Replacements in an antibody Fv against a Bradyrhizobium DUF1493 family protein

The target, a DUF1493 family protein from Bradyrhizobium or possibly one domain of it: MADIDDAELLESLLSFVQTETLTRRQIILATDIARDLGVDGDDAHEFICRFADQFKVDMSEFDFDMYFGGEGFDLVGLIKSLVVGRSTKAPMTVELLFRAAKQGRWPRHSVA

The starting Fv: VH: QVQLVQSGAEVKKPGESVKVSCKASGYTFTVNYIHWVRQAPGQGLEWMGWILMNNGNTQYNEKFKGRVTITADKSTSTAYMELSSLRSEDTAVYYCARFDYAFHYWGQGTTVTVSS VL: DIQMTQSPSSLSASVGDRVTITCKASQNIDYYLAWYQQKPGKAPKLLISSASDLQSGVPSRFSGSGSGTDFTLTISSLQPEDFATYFCQQLYSELSTFGQGTKVEIK

Modelled complex:
């Protein structure tokens, strides 16, 4: 069960995402900032900067290239790439943003 | 288990208003959009609007232009749809539905009959 | 507004027939399309989300395809319980819209 602070944080985050992307799409926890809302390039840099500033998030562990840029194939088109161990861009979901805002620090992505 | 339970059938006269409730239960902490959809007898589905239960934000189909008001009571997890200045063509079954990529969960429907 | 046009509006078919229903969007909606089945007196039931994702508990004879503006629902071998009305819905915009429906009747 989420506490009162979590509910208020989620409301603030939803408002932020709606305001910064001007999306005509409904936003849920699984919404991908890049794929679903079309945030890329310079807009992606600005989005992240504003997110970090508004939610006071330490971005020292953030890796922009993990989430944005590069060639855009779906996983079906990259089956051969999976055989050689390559990965696609990680999704930047609303849930990930919520976790970062709650912790005050961007989550470390470890190489397994 | 997510459930949407709606208030009972209504019989109204032209010019009156109707307010239909939709109580949502069985979900965890999430983003919760409740949509309203109506269906006139023998007709298709007509989207009316939505409310984001988390913050009360709404959007409406322009067709209903000031006649529909969607509200929520977070303490009871209940959404409301009020349609004013009723006309005979507003006779329909009114549904609430919860958005999660699509409308996975629907209320049972509320029949509103508008007759003189 | 994004308009959704279904074809046909009705059809007659026999058990075992292959049934194809199409849905055309007035603009690119990527894959943000759902298909519903509705029987008289009941709320709609979700069959397919995201154009092609079959919902849990929905028989594999149902399939969806397409992206962009042109979408298809296929029933590979019609069963008695499949006589119903089918609706598409765009979920690209927060201002969602439905197709007008396709009634599938027994021949």
């Amino acid at each position: 069960m989420a506490d009162i602070d979590d509910a208020e944080l989620l409301e603030s985050l939803l408002s932020f995402v709606q305001t910064e992307t001007l999306t005509r799409r409904q936003i849920i926890l699984a919404t991908d900032i890049a794929r679903d809302l079309g945030v890329d390039g310079d807009d992606a840099h600005e989005f992240i900067c504003r997110f970090a500033d508004q939610f006071k998030v330490d971005m020292s562990e953030f890796d922009f290239d993990m989430y944005f840029g590069g060639e855009g194939f779906d996983l079906v088109g990259l089956i051969k790439s999976l055989v050689v161990g390559r990965s696609t861009k990680a999704p930047m979901t609303v849930e990930l943003l919520f976790r970062a805002a709650k912790q005050g620090r961007w989550p470390r992505h470890s190489v397994a | 288990q997510v459930q949407l339970v709606q208030s009972g059938a209504e019989v109204k006269k032209p010019g009156e208003s109707v307010k239909v409730s939709c109580k949502a239960s069985g979900y965890t902490f999430t983003v919760n959009y409740i949509h309203w959809v109506r269906q006139a007898p023998g007709q298709g589905l007509e989207w009316m609007g939505w409310i984001l239960m988390n913050n009360g934000n709404t959007q409406y189909n322009e067709k209903f232009k000031g006649r529909v008001t969607i509200t929520a009571d977070k303490s009871t997890s209940t959404a409301y749809m009020e349609l004013s200045s009723l006309r005979s063509e507003d006779t329909a079954v009114y549904y609430c539905a919860r958005f999660d990529y699509a409308f996975h969960y629907w209320g049972q429907g509320t029949t509103v009959t508008v007759s003189s | 507004d994004i308009q959704m046009t279904q074809s046909p509006s009705s059809l007659s078919a026999s058990v075992g027939d292959r049934v194809t229903i199409t849905c055309k969007a007035s603009q690119n909606i990527d894959y943000y399309l759902a298909w519903y089945q509705q029987k008289p007196g009941k709320a709609p039931k979700l069959l397919i989300s995201s154009a092609s994702d079959l919902q849990s508990g929905v028989p594999s004879r149902f399939s969806g395809s397409g992206s962009g503006t042109d979408f298809t629902l296929t029933i590979s071998s019609l069963q008695p319980e499949d006589f119903a009305t089918y609706f598409c819905q765009q979920l690209y915009s927060e201002l969602s819209t439905f197709g007008q429906g396709t009634k599938v009747e027994i021949k």

The site combined a helical face, including L10, E11 and L14, with a loop running from R24 to L29. Target residues carry no prefix here, while H: and L: mark the heavy and light chains, each numbered sequentially. All structures and binding outcomes were computed, with no measurement behind them.

In the starting model, H:F29 and H:V31 covered the hydrophobic patch around L10, and framework residue H:K74 formed a salt bridge with E11. H:Y33, H:H35, H:F99 and H:Y101 gathered around Q26, I27 and I28, while L:E94 lay against R24 and L:Y32 reached R25 and D36. This design was the first baseline, and each mutant was built on and compared with the baseline of the time.

1. H:F99T + L:E94H was predicted to bind more weakly. H:F99 had rested on Q26 and I28, and L:E94 on R24. The mutant could not be placed reliably, so its contacts were unknown. Threonine offers much less nonpolar surface, and histidine removes a negative charge beside an arginine, so either could have been responsible.

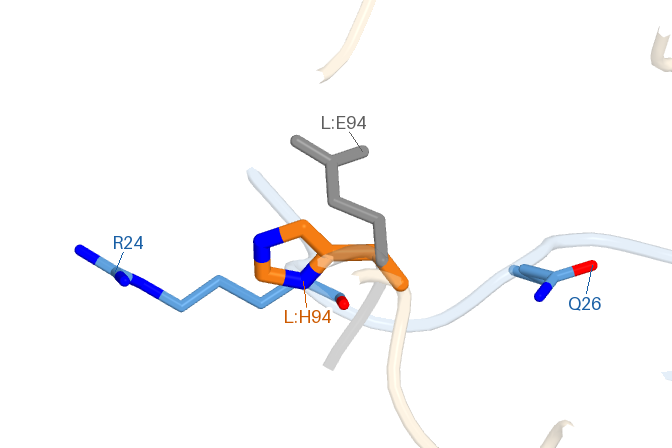
L:E94H near R24 and Q26, with the old side chain gray, the new one orange and target residues blue. The close-ups each come from a single predicted structure, whose polar contacts are dashed; some don't hold up in repeat predictions, and the text doesn't count them.

2. H:Y33R + L:Y32G was expected to be a far weaker binder. The heavy-chain tyrosine, in CDR-H1, had lain against Q26 and I27 and hydrogen-bonded to the I27 backbone. The light-chain one, in CDR-L1, had contacted R25 and bonded to D36. No dependable model emerged, plausibly because both rings were gone at once.

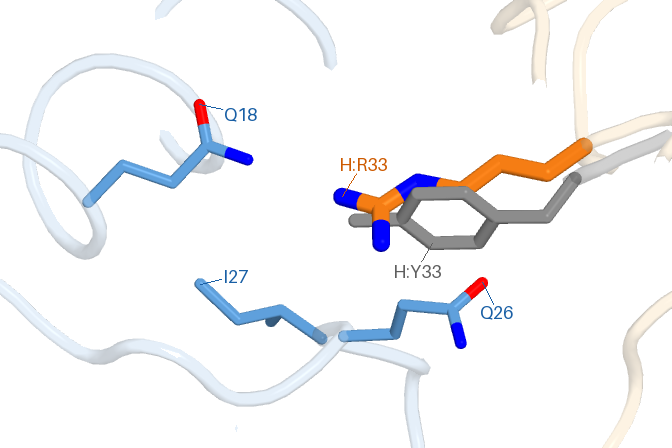
H:Y33R laid onto the earlier design's pose, with Q18, Q26 and I27.

3. H:V31I + H:Y101H was predicted to bind more tightly and became the baseline. Isoleucine kept valine's contacts with L10, L14, I28 and L29, and also reached I27. In CDR-H3, histidine retained I28 but gave up A30, and elsewhere L:Y31 gained a hydrogen bond to R35. Fuller hydrophobic packing may have helped, though neither replacement was tested alone.

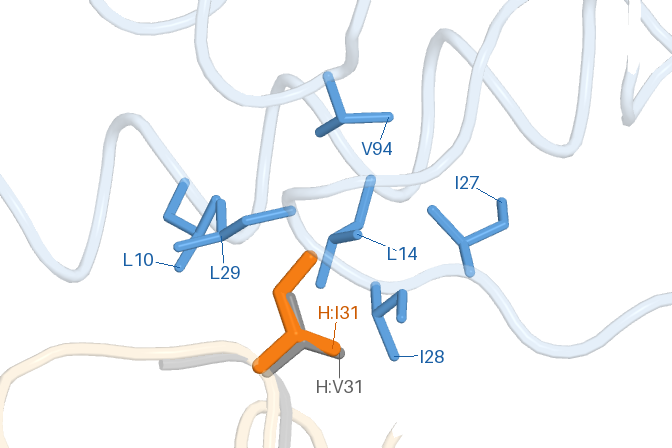
H:V31I among L10, L14, I27, I28, L29 and V94.

4. H:T30G + L:Y32R was predicted to be tolerated, with no clear change, and the baseline stayed. H:T30 had only grazed L10 and L29. The arginine turned the hydrogen bond with D36 into a salt bridge but put positive charge beside R25, effects that may have cancelled. H:N55 gained bonds to S15 and Q18, while H:F99 lost I28 and L:Y31 lost its bond to R35.

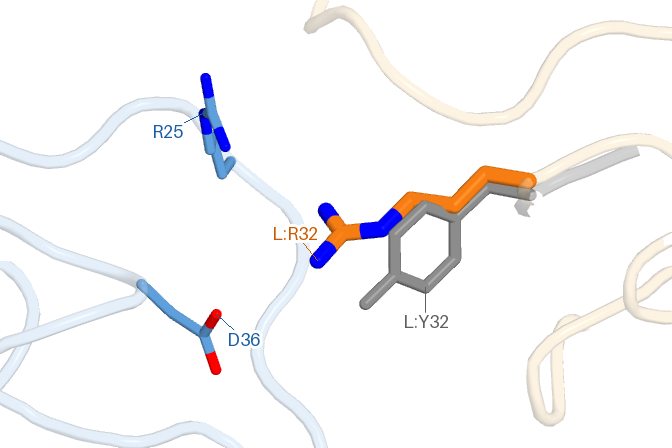
L:Y32R with R25 and D36, the old binder laid onto the new pose.

5. H:I31D + H:F99T was predicted to be severely damaging. Both original side chains had touched I28, and the mutant had no trustworthy binding geometry. Burying aspartate among leucines and isoleucines would be costly, which may explain a larger setback than in mutant 1, where H:F99T also appeared.

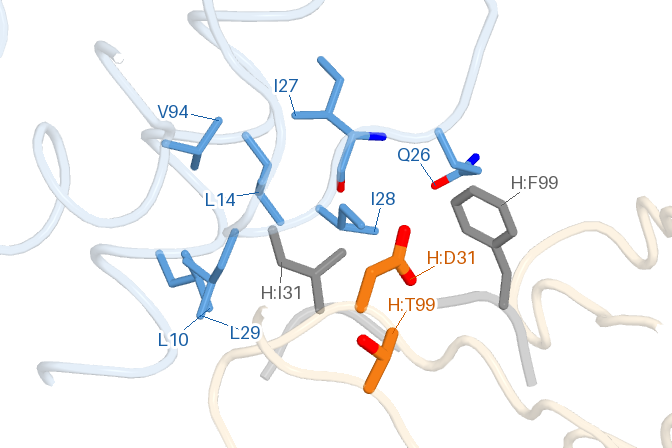
H:I31D + H:F99T with L10, L14, Q26, I27, I28, L29 and V94.

6. With H:N54K + H:F99L, the Fv was predicted to bind much more weakly. H:N54, in CDR-H2, had sat against L14, a poor neighbor for a charged group, and leucine lacks the flat ring that had covered Q26 and I28. The docking was too uncertain to show which mattered.

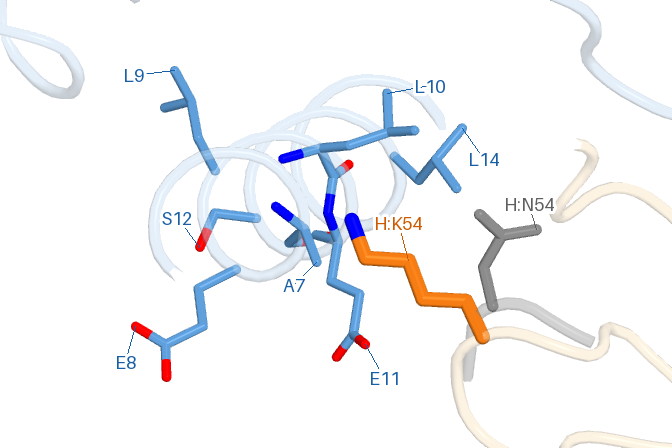
H:N54K laid onto the earlier design's pose, beside the A7 to S12 stretch and L14.

7. H:Y33V + H:H101K was expected to be a much weaker binder, and its placement was unresolved. Valine could not supply tyrosine's hydrogen bond to the I27 backbone, while lysine brought charge to a position that had touched hydrophobic I28. Either seemed a plausible liability.

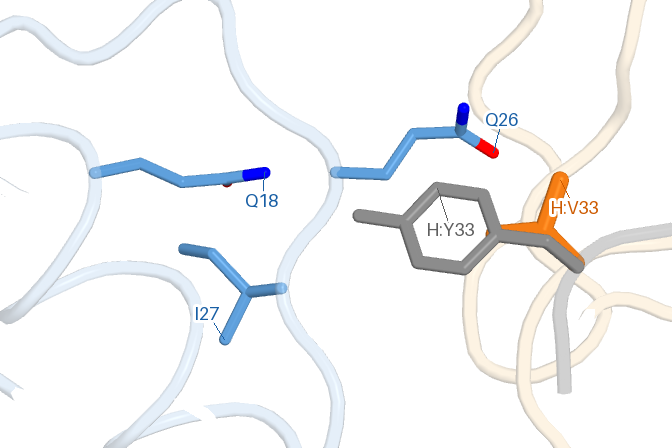
H:Y33V laid onto the earlier design's pose, with Q18, Q26 and I27.

8. For H:Y33S + L:Y32E, the prediction was again far weaker binding, without a credible complex. Serine kept a hydroxyl, but presumably on too short a side chain to reach I27. Glutamate might have suited R25, yet it would also have faced the like charge of D36.

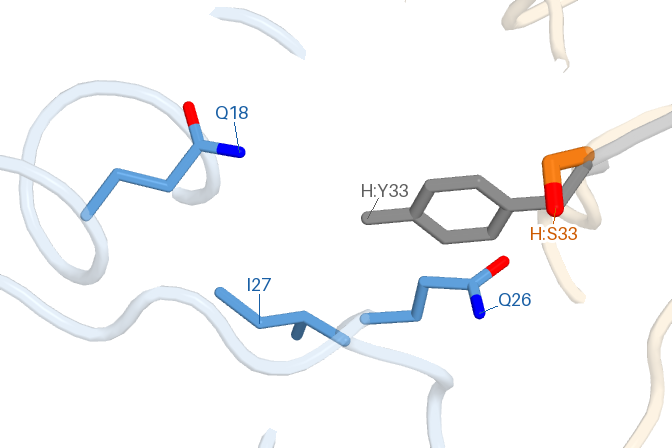
H:Y33S laid onto the earlier design's pose, near Q18, Q26 and I27.

9. H:Y33P + L:Y32P was predicted to be highly damaging and gave no settled orientation. Proline could reproduce neither tyrosine's side-chain hydrogen bond, to I27 or to D36. It also restricts the backbone, so both loops may have been distorted.

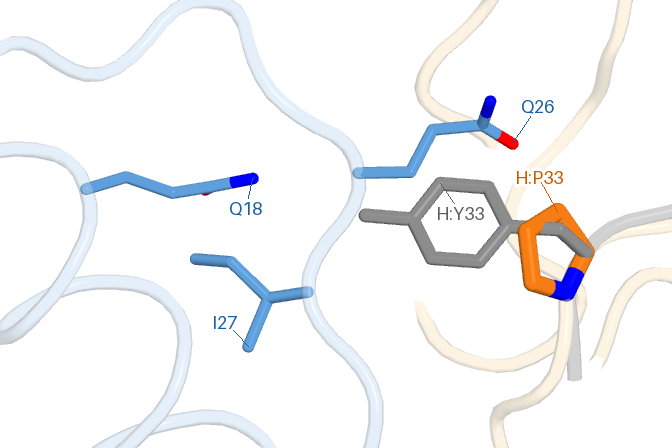
H:Y33P laid onto the earlier design's pose, alongside Q18, Q26 and I27.

10. H:I31V + L:Y31K was predicted to bind about as tightly as the baseline, which was retained. Valine lost I27 but held the rest of the patch. L:Y31 had lain against R35 and bonded to R35 and D36, whereas lysine found no lasting partner. Those contacts appeared dispensable, which cautioned against crediting isoleucine alone for mutant 3.

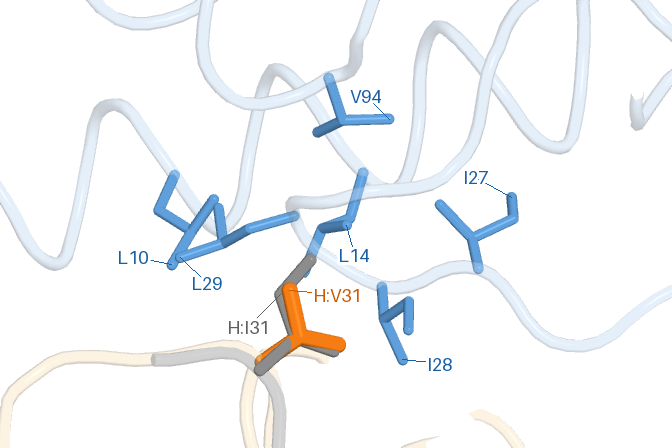
H:I31V with L10, L14, I27, I28, L29 and V94.

11. H:T30Y + H:Y33F was expected to be a far weaker binder and could not be modelled convincingly on the target. Phenylalanine kept the ring but lacked the hydroxyl, suggesting that the bond to the I27 backbone mattered. However, a bulky tyrosine at H:30, where threonine had just brushed L10 and L29, could also have crowded the interface.

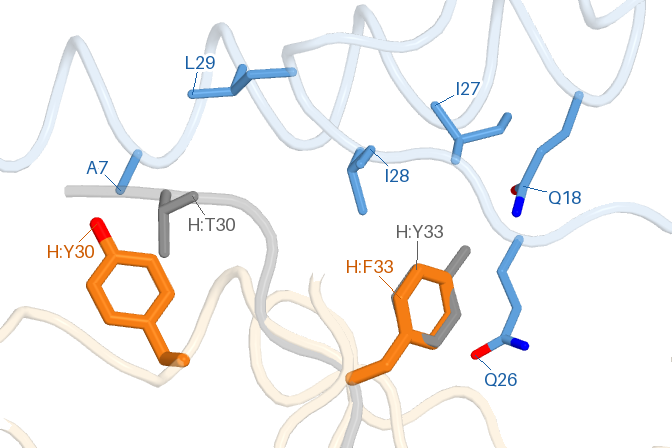
H:T30Y + H:Y33F laid onto the earlier design's pose, with A7, Q18 and Q26 to L29.

12. H:Y33V + L:E94D was predicted to bind much more weakly, also without a reliable structure. Aspartate preserved the charge near R24 on a shorter side chain. That this fairly mild partner gave the same result as mutant 7 pointed to the loss of H:Y33 as the likely common cause.

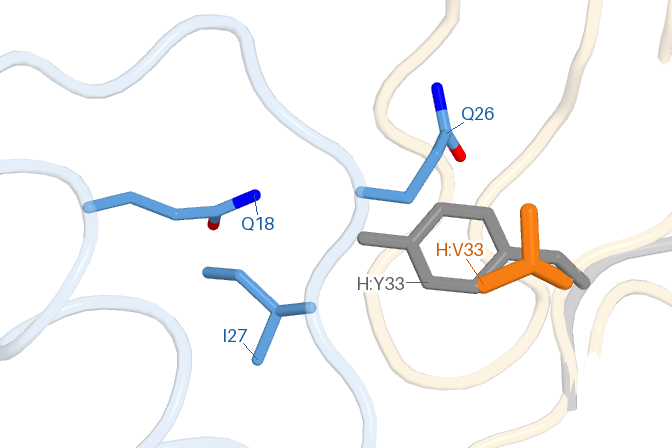
H:Y33V near Q18, Q26 and I27.

13. H:I31F + L:Y92L was predicted to be advantageous, and both replacements were carried forward. Phenylalanine kept the isoleucine contacts and extended to V94. In CDR-L3, tyrosine had scarcely met R25, whereas the leucine's backbone hydrogen-bonded to it, and L:Y32 gained a bond to R25 too. Either improvement might have outweighed the packing lost between H:N54 and L14 and between L:E94 and R24.

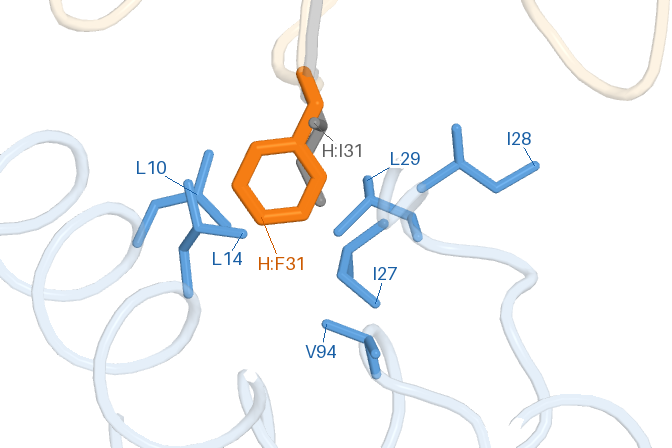
H:I31F among L10, L14, I27, I28, L29 and V94.

14. H:F31I + H:H35N was expected to be a far stronger binder and became the baseline. The restored isoleucine gave up I27 and V94, while asparagine kept histidine's hydrogen bond to Q26. In CDR-H2, H:L52 and H:N54 came against L14 and H:N55 bonded to S15, although H:Y33 lost contact with I28. The smaller side chains may have let the heavy chain settle closer to the helix, but their contributions were not separated.

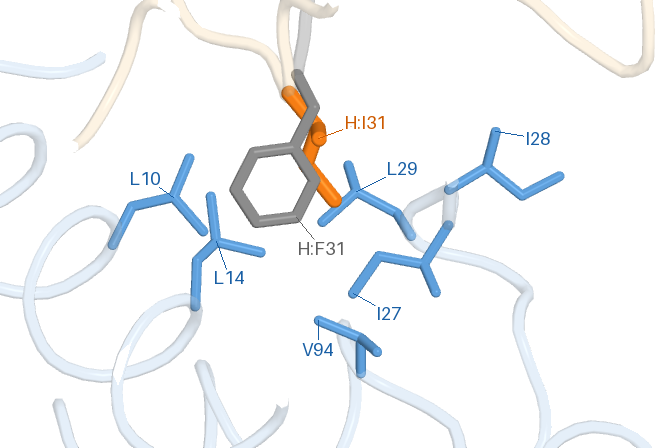
H:F31I with L10, L14, I27, I28, L29 and V94.

15. H:N55R + H:F99L was predicted to be strongly damaging. H:N55 had bonded to S15 and Q18; arginine kept the Q18 bond but merely leaned on S15. H:N57 lost its bond to Q18 and H:N54 left L14, suggesting a disturbed CDR-H2 that a new salt bridge from L:D30 to R35 did not offset. Leucine still touched Q26 and I28, so its contacts did not explain the decline.

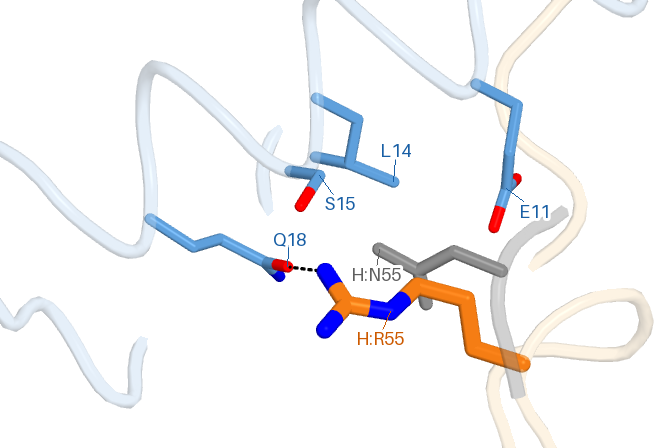
H:N55R beside E11, L14, S15 and Q18.

16. H:I31V + L:L92I left predicted binding essentially unchanged, and neither replacement was kept. Valine lost L10 but retained L14, I28 and L29. The leucine at L:92 only skimmed R25 in this baseline, while isoleucine made a backbone hydrogen bond to it. Both positions seemed to accept small aliphatic variations.

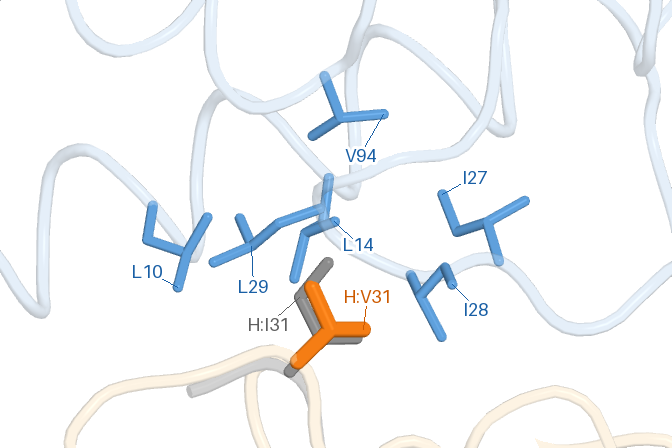
H:I31V against L10, L14, I27, I28, L29 and V94.

17. H:F29L + L:Y32K was predicted to be tolerated, without displacing the baseline. Leucine held D6, A7 and L10 but no longer reached F98. Lysine gave up the tyrosine's bonds to R25 and D36 and made only glancing contact with D36. As in mutant 4, L:Y32 looked replaceable despite its apparently good contacts.

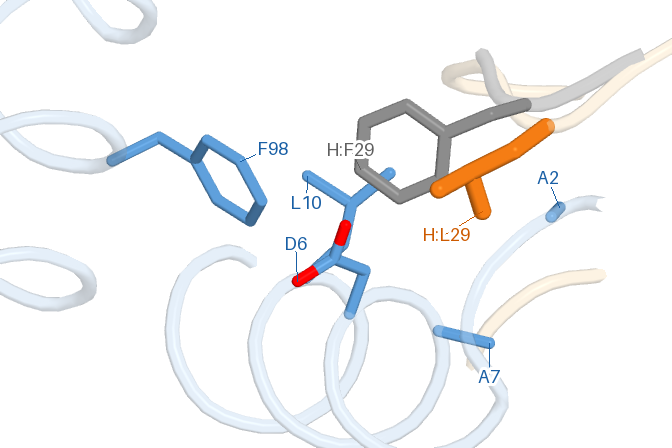
H:F29L with A2, D6, A7, L10 and F98.

18. H:N54V + H:F99Y was predicted to bind far more weakly. Valine lay against E11 instead of L14, and H:N55 lost its bond to S15. Tyrosine still covered Q26 and I28, yet H:Q59 left R24 and L:Y32 lost its bond to R25. The branched valine or the added hydroxyl may have shifted the fit.

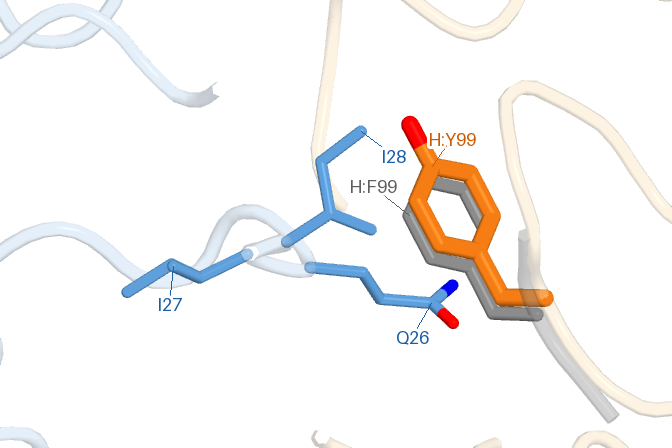
H:F99Y with Q26, I27 and I28.

The best design overall was mutant 14, which differed from the start by H:V31I + H:H35N + H:Y101H + L:Y92L. It was predicted to bind far more tightly than the starting Fv, with a confidently modelled interface.

Its sequence: VH: QVQLVQSGAEVKKPGESVKVSCKASGYTFTINYINWVRQAPGQGLEWMGWILMNNGNTQYNEKFKGRVTITADKSTSTAYMELSSLRSEDTAVYYCARFDHAFHYWGQGTTVTVSS VL: DIQMTQSPSSLSASVGDRVTITCKASQNIDYYLAWYQQKPGKAPKLLISSASDLQSGVPSRFSGSGSGTDFTLTISSLQPEDFATYFCQQLLSELSTFGQGTKVEIK

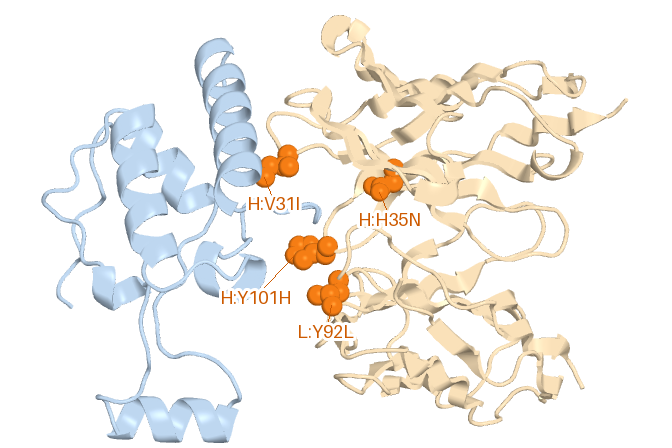
The final complex, with the target pale blue, the binder pale orange and side chains that differ from the start as orange spheres.

The predictions favored a binder that gripped the Q26 to I28 loop and the neighboring helix together. On the loop, they favored tyrosine at H:33 for the I27 backbone, phenylalanine at H:99 over Q26 and I28, and asparagine at H:35 for Q26. Every mutant that replaced H:Y33 or H:F99 fared worse, though each carried a second replacement. The patch formed by L10, L14, I28 and L29 suited a hydrophobic residue at H:31, with isoleucine in the best design. Along the helix, that design placed H:L52 and H:N54 on L14, H:N55 on S15 and Q18, H:N57 on Q18, and H:K74 against E11, while L:E94 formed a salt bridge with R24.

H:29, H:30, L:31, L:32 and L:92 allowed some variation, and extra contacts alone did not guarantee tighter predicted binding. The predictions argued against charge at H:31, against long basic or branched replacements for H:N54 and H:N55, and above all against losing the ring or hydroxyl of H:Y33.